The binder covers a patch of dihydrofolate reductase from Bacteroidales made of a helix rich in small side chains, a neighbouring strand bearing two phenylalanines, and the loops around them.

Target sequence: MEKCLIVAIADNHAIGVKGDLPWHLSEDLKYFKRKTKGHPVIMGRTTYFSLPRRPLPHRKNIVLNLGGDPIPEVICVNSFEEAYAAVKPARKCFIIGGASVYAAALPHMDVLYITHVHTKVENADTFFPEIDDKIWYPSWKSRLHRDEPSGYEFRFVIYRRREKRRK

Starting binder, a nanobody: QVKLEESGGGLVQAGRSLRLSCAASEHTFEIVQMGWFRQAPGKERESVAVIFLVTDSTSYADSVKGRFTISRDNAKKTLYLQMNSLKPEDTAVYYCAALLLSFTDTLSWGQGTQVTVSS

The predicted pose of the binder on its target:
Amino acid sequence: MEKCLIVAIADNHAIGVKGDLPWHLSEDLKYFKRKTKGHPVIMGRTTYFSLPRRPLPHRKNIVLNLGGDPIPEVICVNSFEEAYAAVKPARKCFIIGGASVYAAALPHMDVLYITHVHTKVENADTFFPEIDDKIWYPSWKSRLHRDEPSGYEFRFVIYRRREKRRK
Amino acid sequence: QVKLEESGGGLVQAGRSLRLSCAASEHTFEIVQMGWFRQAPGKERESVAVIFLVTDSTSYADSVKGRFTISRDNAKKTLYLQMNSLKPEDTAVYYCAALLLSFTDTLSWGQGTQVTVSS
């Protein structure tokens, strides 16, 4: 199973301000839909209820819902181990947030789908961890994109783990 | 779910140092991120320094980089902020915050401690 994570981060690694995204980028939303469609998605309870359409269509929705009431139409799990078991028989899954899920899941991931938004969000309260270049390498980078309404520039990057040498 | 208690604030002269402490109560869920935030009068709250407990990485605001150091003592469940070479611009209420692995994105916040730097 390929464990993937998808997130947009600012230059200061900001991902949220008081429970909301710092930006609205239509091309990033299209990229998200394209990459995750047809694959199980794993998210925290708060992220699920923030989705404009829930459950996300054409995808198995798996919600990390520790001790919460059951949520109709989704698979509720209490741990990452249960989440990955619920992905089967699918060969690929996406972690889609929120901040606490990203922070805990990063060590498990095989592939990172990162949108680098070239701004700094000084009033942000939630962040994505450093992407350590001793562990991760950029296997692919898009061209630079510009969101005309906001003026933000951004780039899609796919990171994969560096291989360790075997004896 | 976690109570956070800041201490160590006060009035200091520019160029001097302070060390802030934040004690975390007993908690059921792992803490995955902790940080120091500040709010000056009439301004939005901003991040100062963040530490990620799973990866051990740290991040600093540009305005404090090289002057402030975030650290923690896992045995005592205490977060620290060493603030050197203080400037009047550092005057603010400083807050400790923690993000628990509870699969919600709600930060737990301390009550804040006032830091005032006189010129």
């Amino acid at each position: 199973m390929e464990k993937c994570l998808i997130v947009a981060i600012a230059d200061n690694h900001a991902i949220g301000v008081k429970g909301d995204l710092p930006w609205h980028l239509s091309e990033d939303l299209k990229y998200f839909k394209r990459k995750t469609k047809g694959h199980p998605v794993i998210m925290g309870r708060t992220t699920y209820f923030s989705l404009p359409r829930r459950p996300l269509p054409h995808r198995k929705n798996i919600v990390l819902n520790l001790g919460g009431d059951p949520i109709p139409e989704v698979i509720c799990v209490n741990s990452f181990e249960e989440a990955y078991a619920a992905v089967k028989p699918a060969r690929k899954c996406f972690i889609i947030g929120g901040a606490s899920v990203y922070a805990a899941a990063l060590p498990h991931m095989d592939v990172l789908y990162i949108t680098h938004v070239h701004t700094k969000v000084e009033n942000a309260d939630t962040f994505f961890p450093e992407i350590d270049d001793k562990i991760w390498y950029p296997s692919w980078k898009s061209r630079l994109h510009r969101d005309e309404p906001s003026g933000y520039e951004f780039r899609f990057v796919i990171y994969r783990r560096r291989e360790k040498r075997r004896k | 779910q976690v109570k956070l208690e800041e201490s160590g604030g006060g009035l200091v002269q520019a160029g001097r140092s302070l060390r802030l402490s934040c004690a975390a109560s007993e908690h059921t869920f792992e803490i995955v991120q902790m940080g120091w935030f500040r709010q000056a009068p009439g301004k939005e709250r901003e991040s100062v320094a963040v530490i990620f407990l799973v990866t051990d990485s740290t991040s600093y605001a540009d305005s404090v980089k090289g002057r402030f150091t975030i650290s923690r003592d896992n045995a005592k469940k205490t977060l620290y902020l060493q603030m050197n070479s203080l400037k009047p611009e550092d005057t603010a209420v400083y807050y400790c915050a923690a993000l628990l692995l509870s699969f919600t994105d709600t930060l737990s916040w301390g009550q804040g401690t006032q830091v005032t730097v006189s010129s």

Numbering runs sequentially along each chain, not by an antibody scheme. Edits always belong to the binder, and three-letter names such as Phe127 refer to the target unless marked otherwise. All structures and binding changes here are computed predictions, not laboratory measurements. Each mutant is built on the running best, initially the starting binder, and replaces it only by ranking higher.

## Mutant 1

The edits are threonine 55 to aspartate in CDR2 and leucine 107 to tyrosine in CDR3. The threonine grazes Leu106 and Pro129, while the leucine rests on Asp125. The mutant ranks far lower. Tyrosine hydrogen-bonds to the Asp125 backbone, but aspartate finds no steady partner. A charge beside nonpolar residues may be costly, as may the bulkier ring.

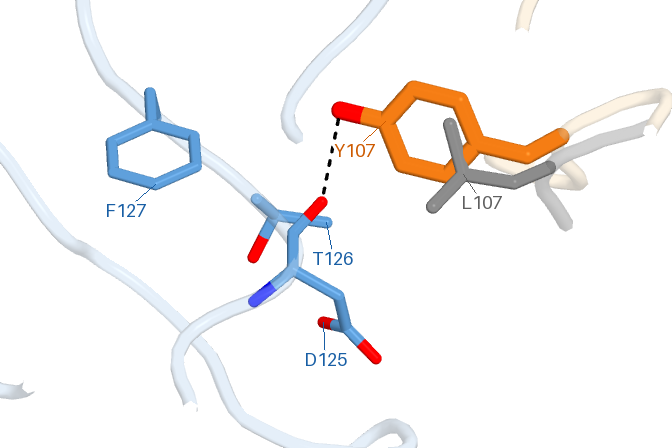
Leucine 107 to tyrosine near Asp125 and Phe127, with the old side chain gray, the new one orange and target residues blue. Throughout, dashed lines are the polar contacts of just the one model drawn; the discussion ignores those that don't recur across predictions.

## Mutant 2

Threonine 104 to serine alters a CDR3 residue that brushes Thr46. This ranks higher and becomes the running best. Serine touches Thr46 just as lightly, but the binder's Leu101 gains Leu66 and Val101, while its Phe29 and Phe103 lose contacts. Removing a methyl group may let the loop settle differently.

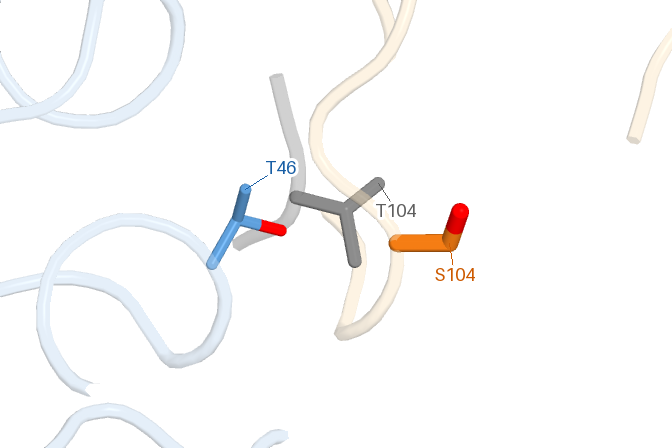
Threonine 104 to serine beside Thr46.

## Mutant 3

Valine 54 to glycine in CDR2 accompanies serine 102 to glycine in CDR3. The valine lies against Pro107, and the serine skims Leu66. The pair ranks lower. Position 102 gains a backbone hydrogen bond to Ser100, but position 54 loses its hold on the target, which may matter more.

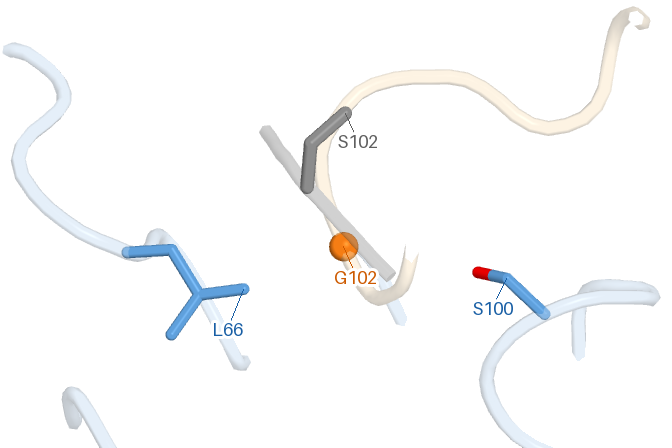
Serine 102 to glycine, with Leu66 and Ser100.

## Mutant 4

Phenylalanine 29 to tyrosine in CDR1 comes with leucine 101 to glutamine in CDR3. The phenylalanine just reaches Leu66, whereas the leucine nestles among Leu66, Ser100, Val101 and Ala104. The result ranks far lower. Tyrosine leans on Leu66, but glutamine keeps only Ala104. A polar amide probably suits this greasy patch poorly, though neither edit is tested alone.

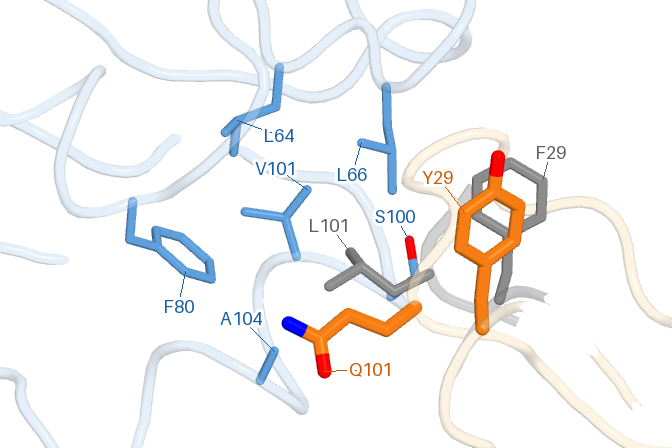
Leucine 101 to glutamine and phenylalanine 29 to tyrosine, near Leu66, Val101 and Ala104.

## Mutant 5

Valine 54 to glycine now appears alone, removing the side chain that meets Pro107. It ranks lower. Glycine makes no lasting contact, and CDR3 contacts shift too. This edit is enough to hurt, plausibly because it leaves the proline ring uncovered.

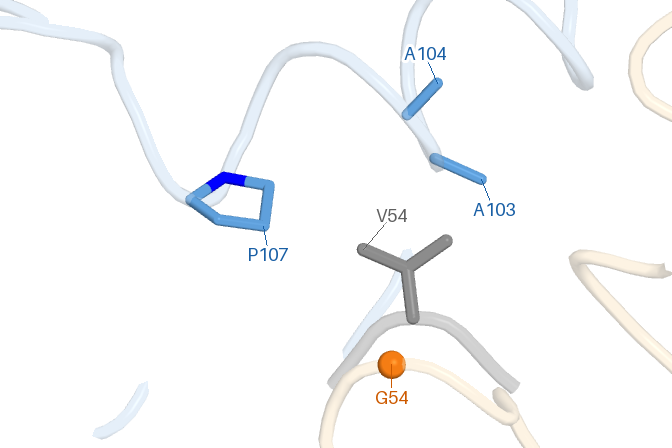
Valine 54 to glycine beside Ala103, Ala104 and Pro107.

## Mutant 6

The edits are glutamine 33 to methionine in CDR1 and phenylalanine 103 to proline in CDR3. The glutamine grazes Asp125 and Phe127, and the phenylalanine sits on Gly68. The mutant ranks higher, so both carry forward. Methionine has no steady contact, while proline meets Leu66 and its backbone hydrogen-bonds to Thr46. Proline may usefully stiffen the loop, but the credit cannot be divided.

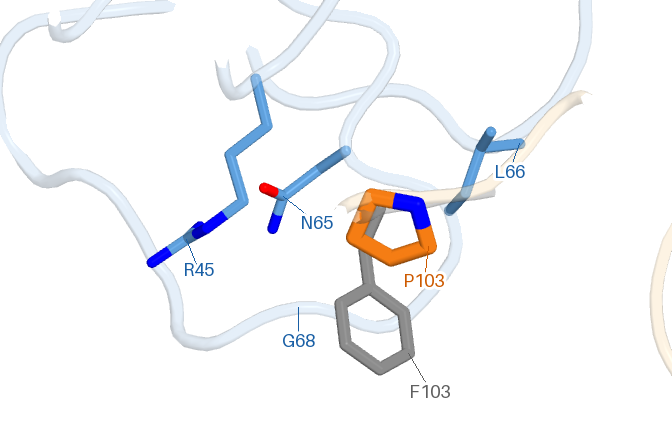
Phenylalanine 103 to proline among Arg45, Asn65, Leu66 and Gly68.

## Mutant 7

Serine 104 to threonine restores the original residue where the binder's backbone now bonds to Thr46. The ranking is about level, and serine stays. Threonine only brushes Thr46, so that bond seems dispensable, and serine's earlier advantage may depend on its neighbours.

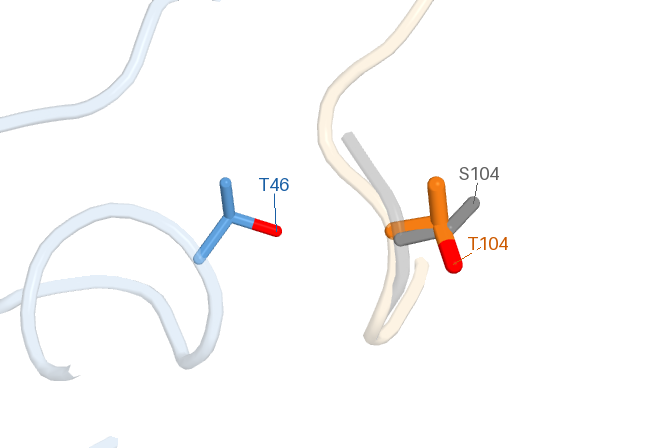
Serine 104 to threonine next to Thr46.

## Mutant 8

This mutant combines phenylalanine 52 to tyrosine, leucine 101 to asparagine and serine 102 to valine. The CDR2 phenylalanine contacts Ala103, Phe127, Phe128 and Pro129, the leucine fills the patch around Val101, and the serine skims Leu66 and Ser100. It ranks far lower. The binder cannot be placed reliably, so no contacts explain the drop, though disturbing two nonpolar contact sites together is a plausible cause.

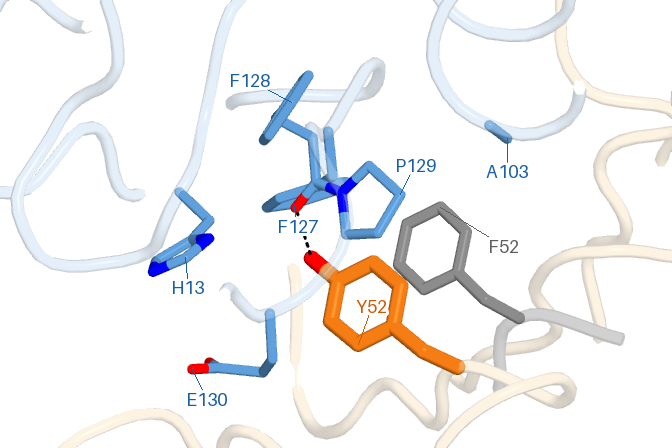
Phenylalanine 52 to tyrosine, with Ala103, Phe127, Phe128, Pro129 and Glu130.

## Mutant 9

Phenylalanine 52 to tyrosine is made alone, on the ring lying between Ala103 and the stretch from Phe127 to Pro129. The design ranks lower. Tyrosine keeps most contacts but trades packing against Phe127 for a hydrogen bond to its backbone. That bond probably fails to repay the cost of taking a hydroxyl out of water.

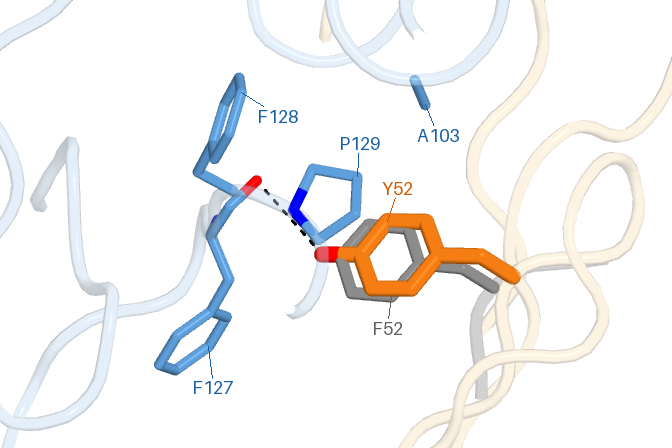
Phenylalanine 52 to tyrosine amid Ala103, Phe127, Phe128 and Pro129.

## Mutant 10

Serine 57 to threonine changes a CDR2 residue that touches Glu130 and bonds to its backbone. The ranking hardly moves. Threonine only grazes Pro129 and Glu130, suggesting that the serine's bond contributes little.

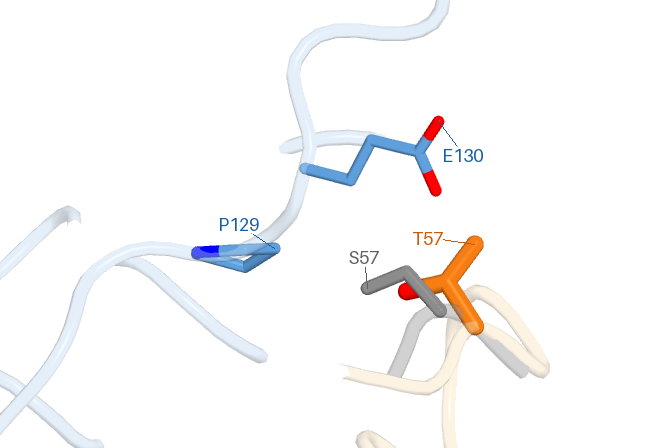
Serine 57 to threonine near Pro129 and Glu130.

## Mutant 11

Valine 50 to isoleucine in CDR2 joins leucine 99 to glutamine in CDR3. The valine rests on Phe127, the leucine on Ala99 and Ser100. This ranks about the same, and neither edit is kept. Both new side chains retain those partners, so position 99 appears to tolerate a polar tip.

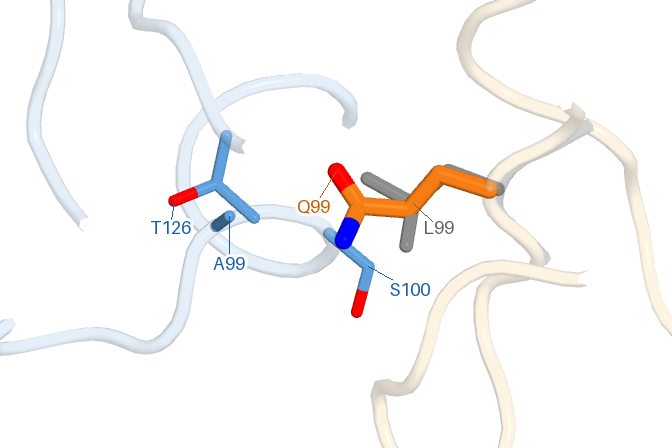
Leucine 99 to glutamine beside Ala99, Ser100 and Thr126.

## Mutant 12

Leucine 101 to phenylalanine enlarges the side chain facing Leu66, Ser100, Val101 and Ala104. The mutant roughly ties with the running best. The ring keeps those contacts and adds Leu64 and Phe80. There is apparently room for it, but extra contacts bring no predicted gain in binding.

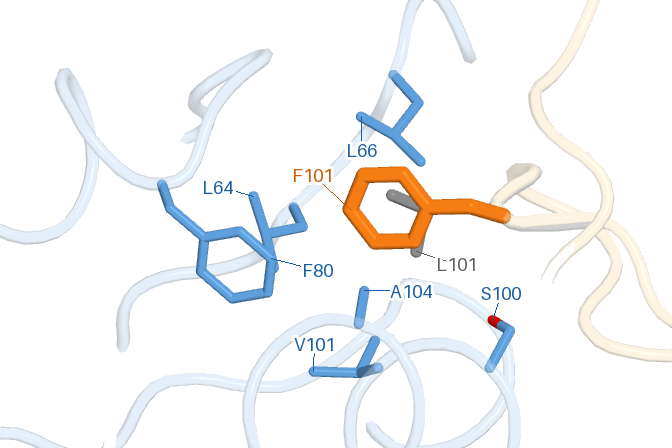
Leucine 101 to phenylalanine among Leu64, Leu66, Phe80 and Val101.

## Mutant 13

Leucine 101 to valine shortens the same side chain, which spans the patch from Leu66 to Ala104. It ranks far lower. Valine holds only Ser100. Being nonpolar is evidently insufficient here, and the side chain probably needs length to reach the hydrophobic residues.

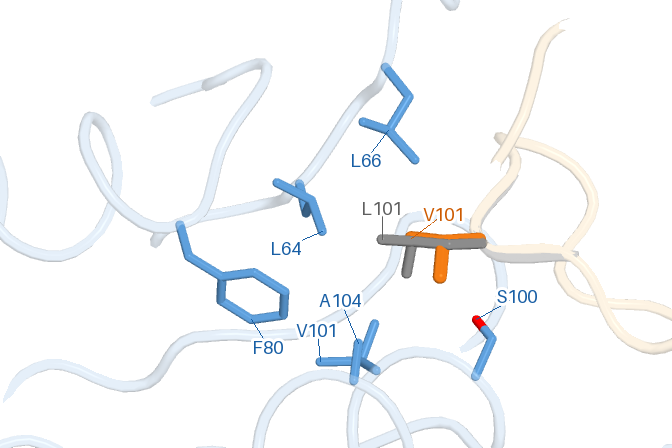
Leucine 101 to valine, with Leu66, Ser100, Val101 and Ala104.

## Mutant 14

The edits are valine 54 to threonine, leucine 99 to arginine and serine 102 to glycine. The valine meets Pro107, the leucine covers Ala99 and Ser100, and the serine brushes Leu66 and Ser100. Together they rank higher and form the new running best.

Threonine sits against Ala103 and bonds to its backbone. Arginine preserves the leucine's packing and adds a hydrogen bond to Thr126, while glycine merely skims Leu66. The binder's framework Glu44 gains a salt bridge to Lys18, and its Pro103 loosens. The new polar contacts may explain the gain, but no edit is isolated.

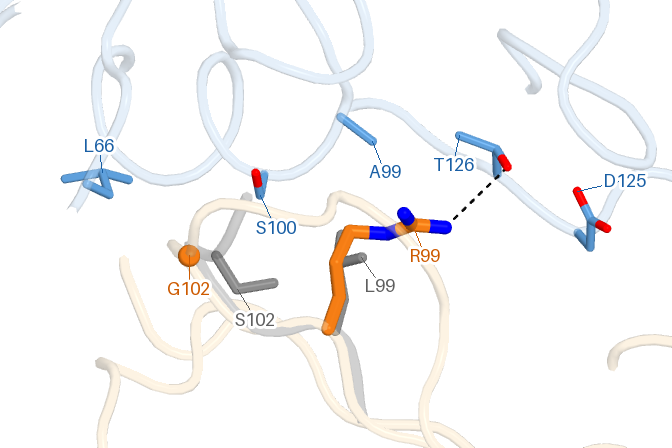
Leucine 99 to arginine and serine 102 to glycine, near Leu66, Ala99, Ser100 and Thr126.

## Mutant 15

Threonine 54 to valine is paired with proline 103 to glycine. The threonine bonds to Ala103, and the proline lightly touches residues around Thr46 and Leu66. The pair ranks lower. Valine returns to Pro107, and glycine grazes Thr46 and Leu66. The lost hydrogen bond, a floppier CDR3 or both could be responsible.

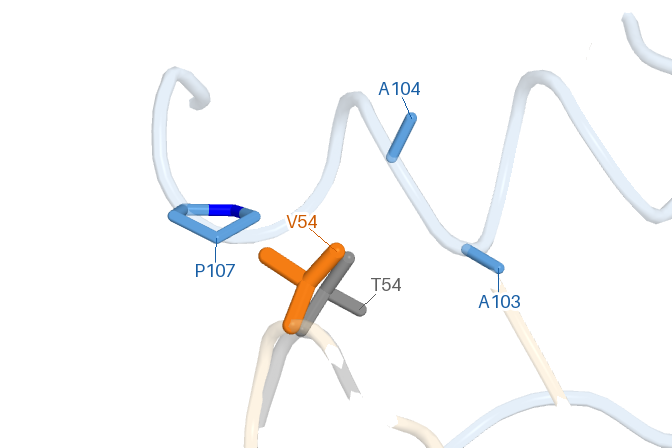
Threonine 54 to valine beside Ala103, Ala104 and Pro107.

## Mutant 16

Serine 57 to glycine removes the hydroxyl that bonds to the Glu130 backbone. The ranking is essentially unchanged, and serine stays. Glycine has no steady partner, again suggesting a minor position. The salt bridge to Lys18 also disappears without evident cost.

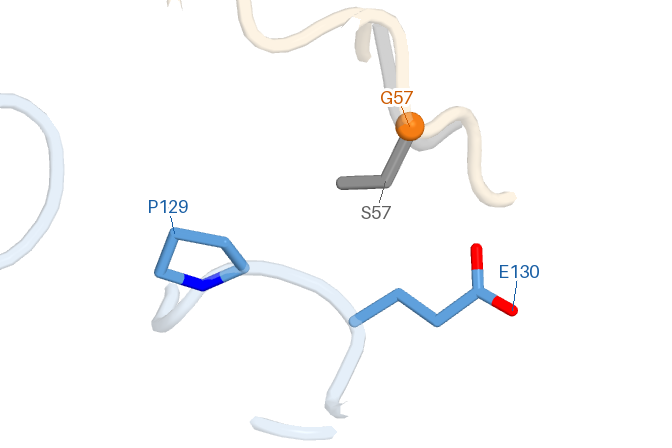
Serine 57 to glycine near Pro129 and Glu130.

## Mutant 17

Threonine 55 to serine comes with arginine 99 to glycine. The threonine now lies on Pro107, and the arginine engages Ala99, Ser100 and Thr126. This mutant ranks lower. Serine just reaches Pro129, and glycine makes no stable contact. Lost packing at either site is a likely cause.

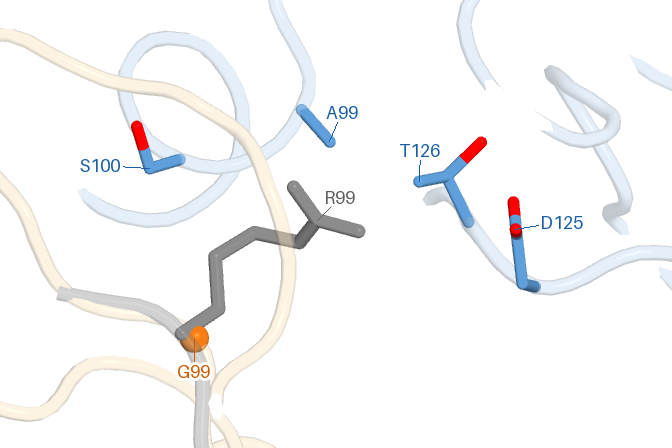
Arginine 99 to glycine, with Ala99, Ser100, Asp125 and Thr126.

## Mutant 18

The edits are valine 32 to phenylalanine, threonine 54 to isoleucine and leucine 101 to methionine. All face the helix: the CDR1 valine at Ser100 and Ala103, the threonine at Ala103, and the leucine around Val101. The design ranks far lower. No dependable arrangement of the complex emerges, so crowding against the helix is only a guess.

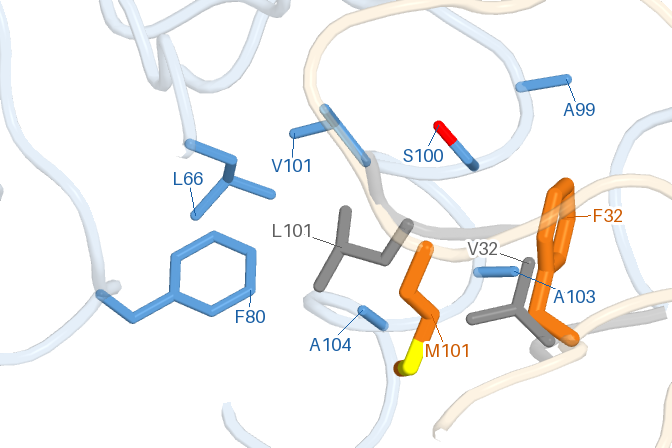
Leucine 101 to methionine and valine 32 to phenylalanine, near Leu66, Ser100, Val101 and Ala103.

## What the target wants

The overall best is mutant 14, which ranks far higher than the start. It carries methionine 33, threonine 54, arginine 99, glycine 102, proline 103 and serine 104.

Final sequence: QVKLEESGGGLVQAGRSLRLSCAASEHTFEIVMMGWFRQAPGKERESVAVIFLTTDSTSYADSVKGRFTISRDNAKKTLYLQMNSLKPEDTAVYYCAARLLGPSDTLSWGQGTQVTVSS

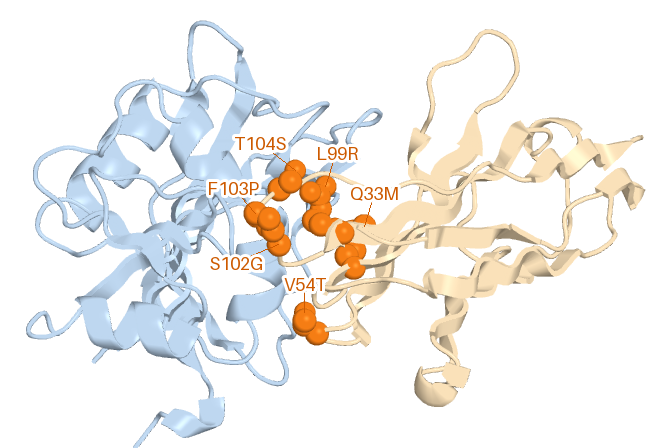
The final complex, with the target pale blue, the binder pale orange and side chains that differ from the start as orange spheres.

The predictions favor two hydrophobic anchors on the binder: leucine or phenylalanine at 101, reaching Leu66 and Val101, and phenylalanine at 52, against Phe127 through Pro129. They also favor side chains that pack on the helix while offering a hydrogen bond, as threonine 54 and arginine 99 do, although these arrive together with glycine 102. Proline 103 likewise shares its credit with methionine 33, and position 57 is forgiving.

The binder's Asp105 bonds to Ala99 and Ser100, and its framework meets Lys120, Asp125 and Phe127, but no edit tests these residues directly. The changes to avoid are valine, and probably polar residues, at 101, tyrosine at 52 and glycine at 54. An added hydrogen bond does not by itself improve predicted binding, particularly when packing is given up for it.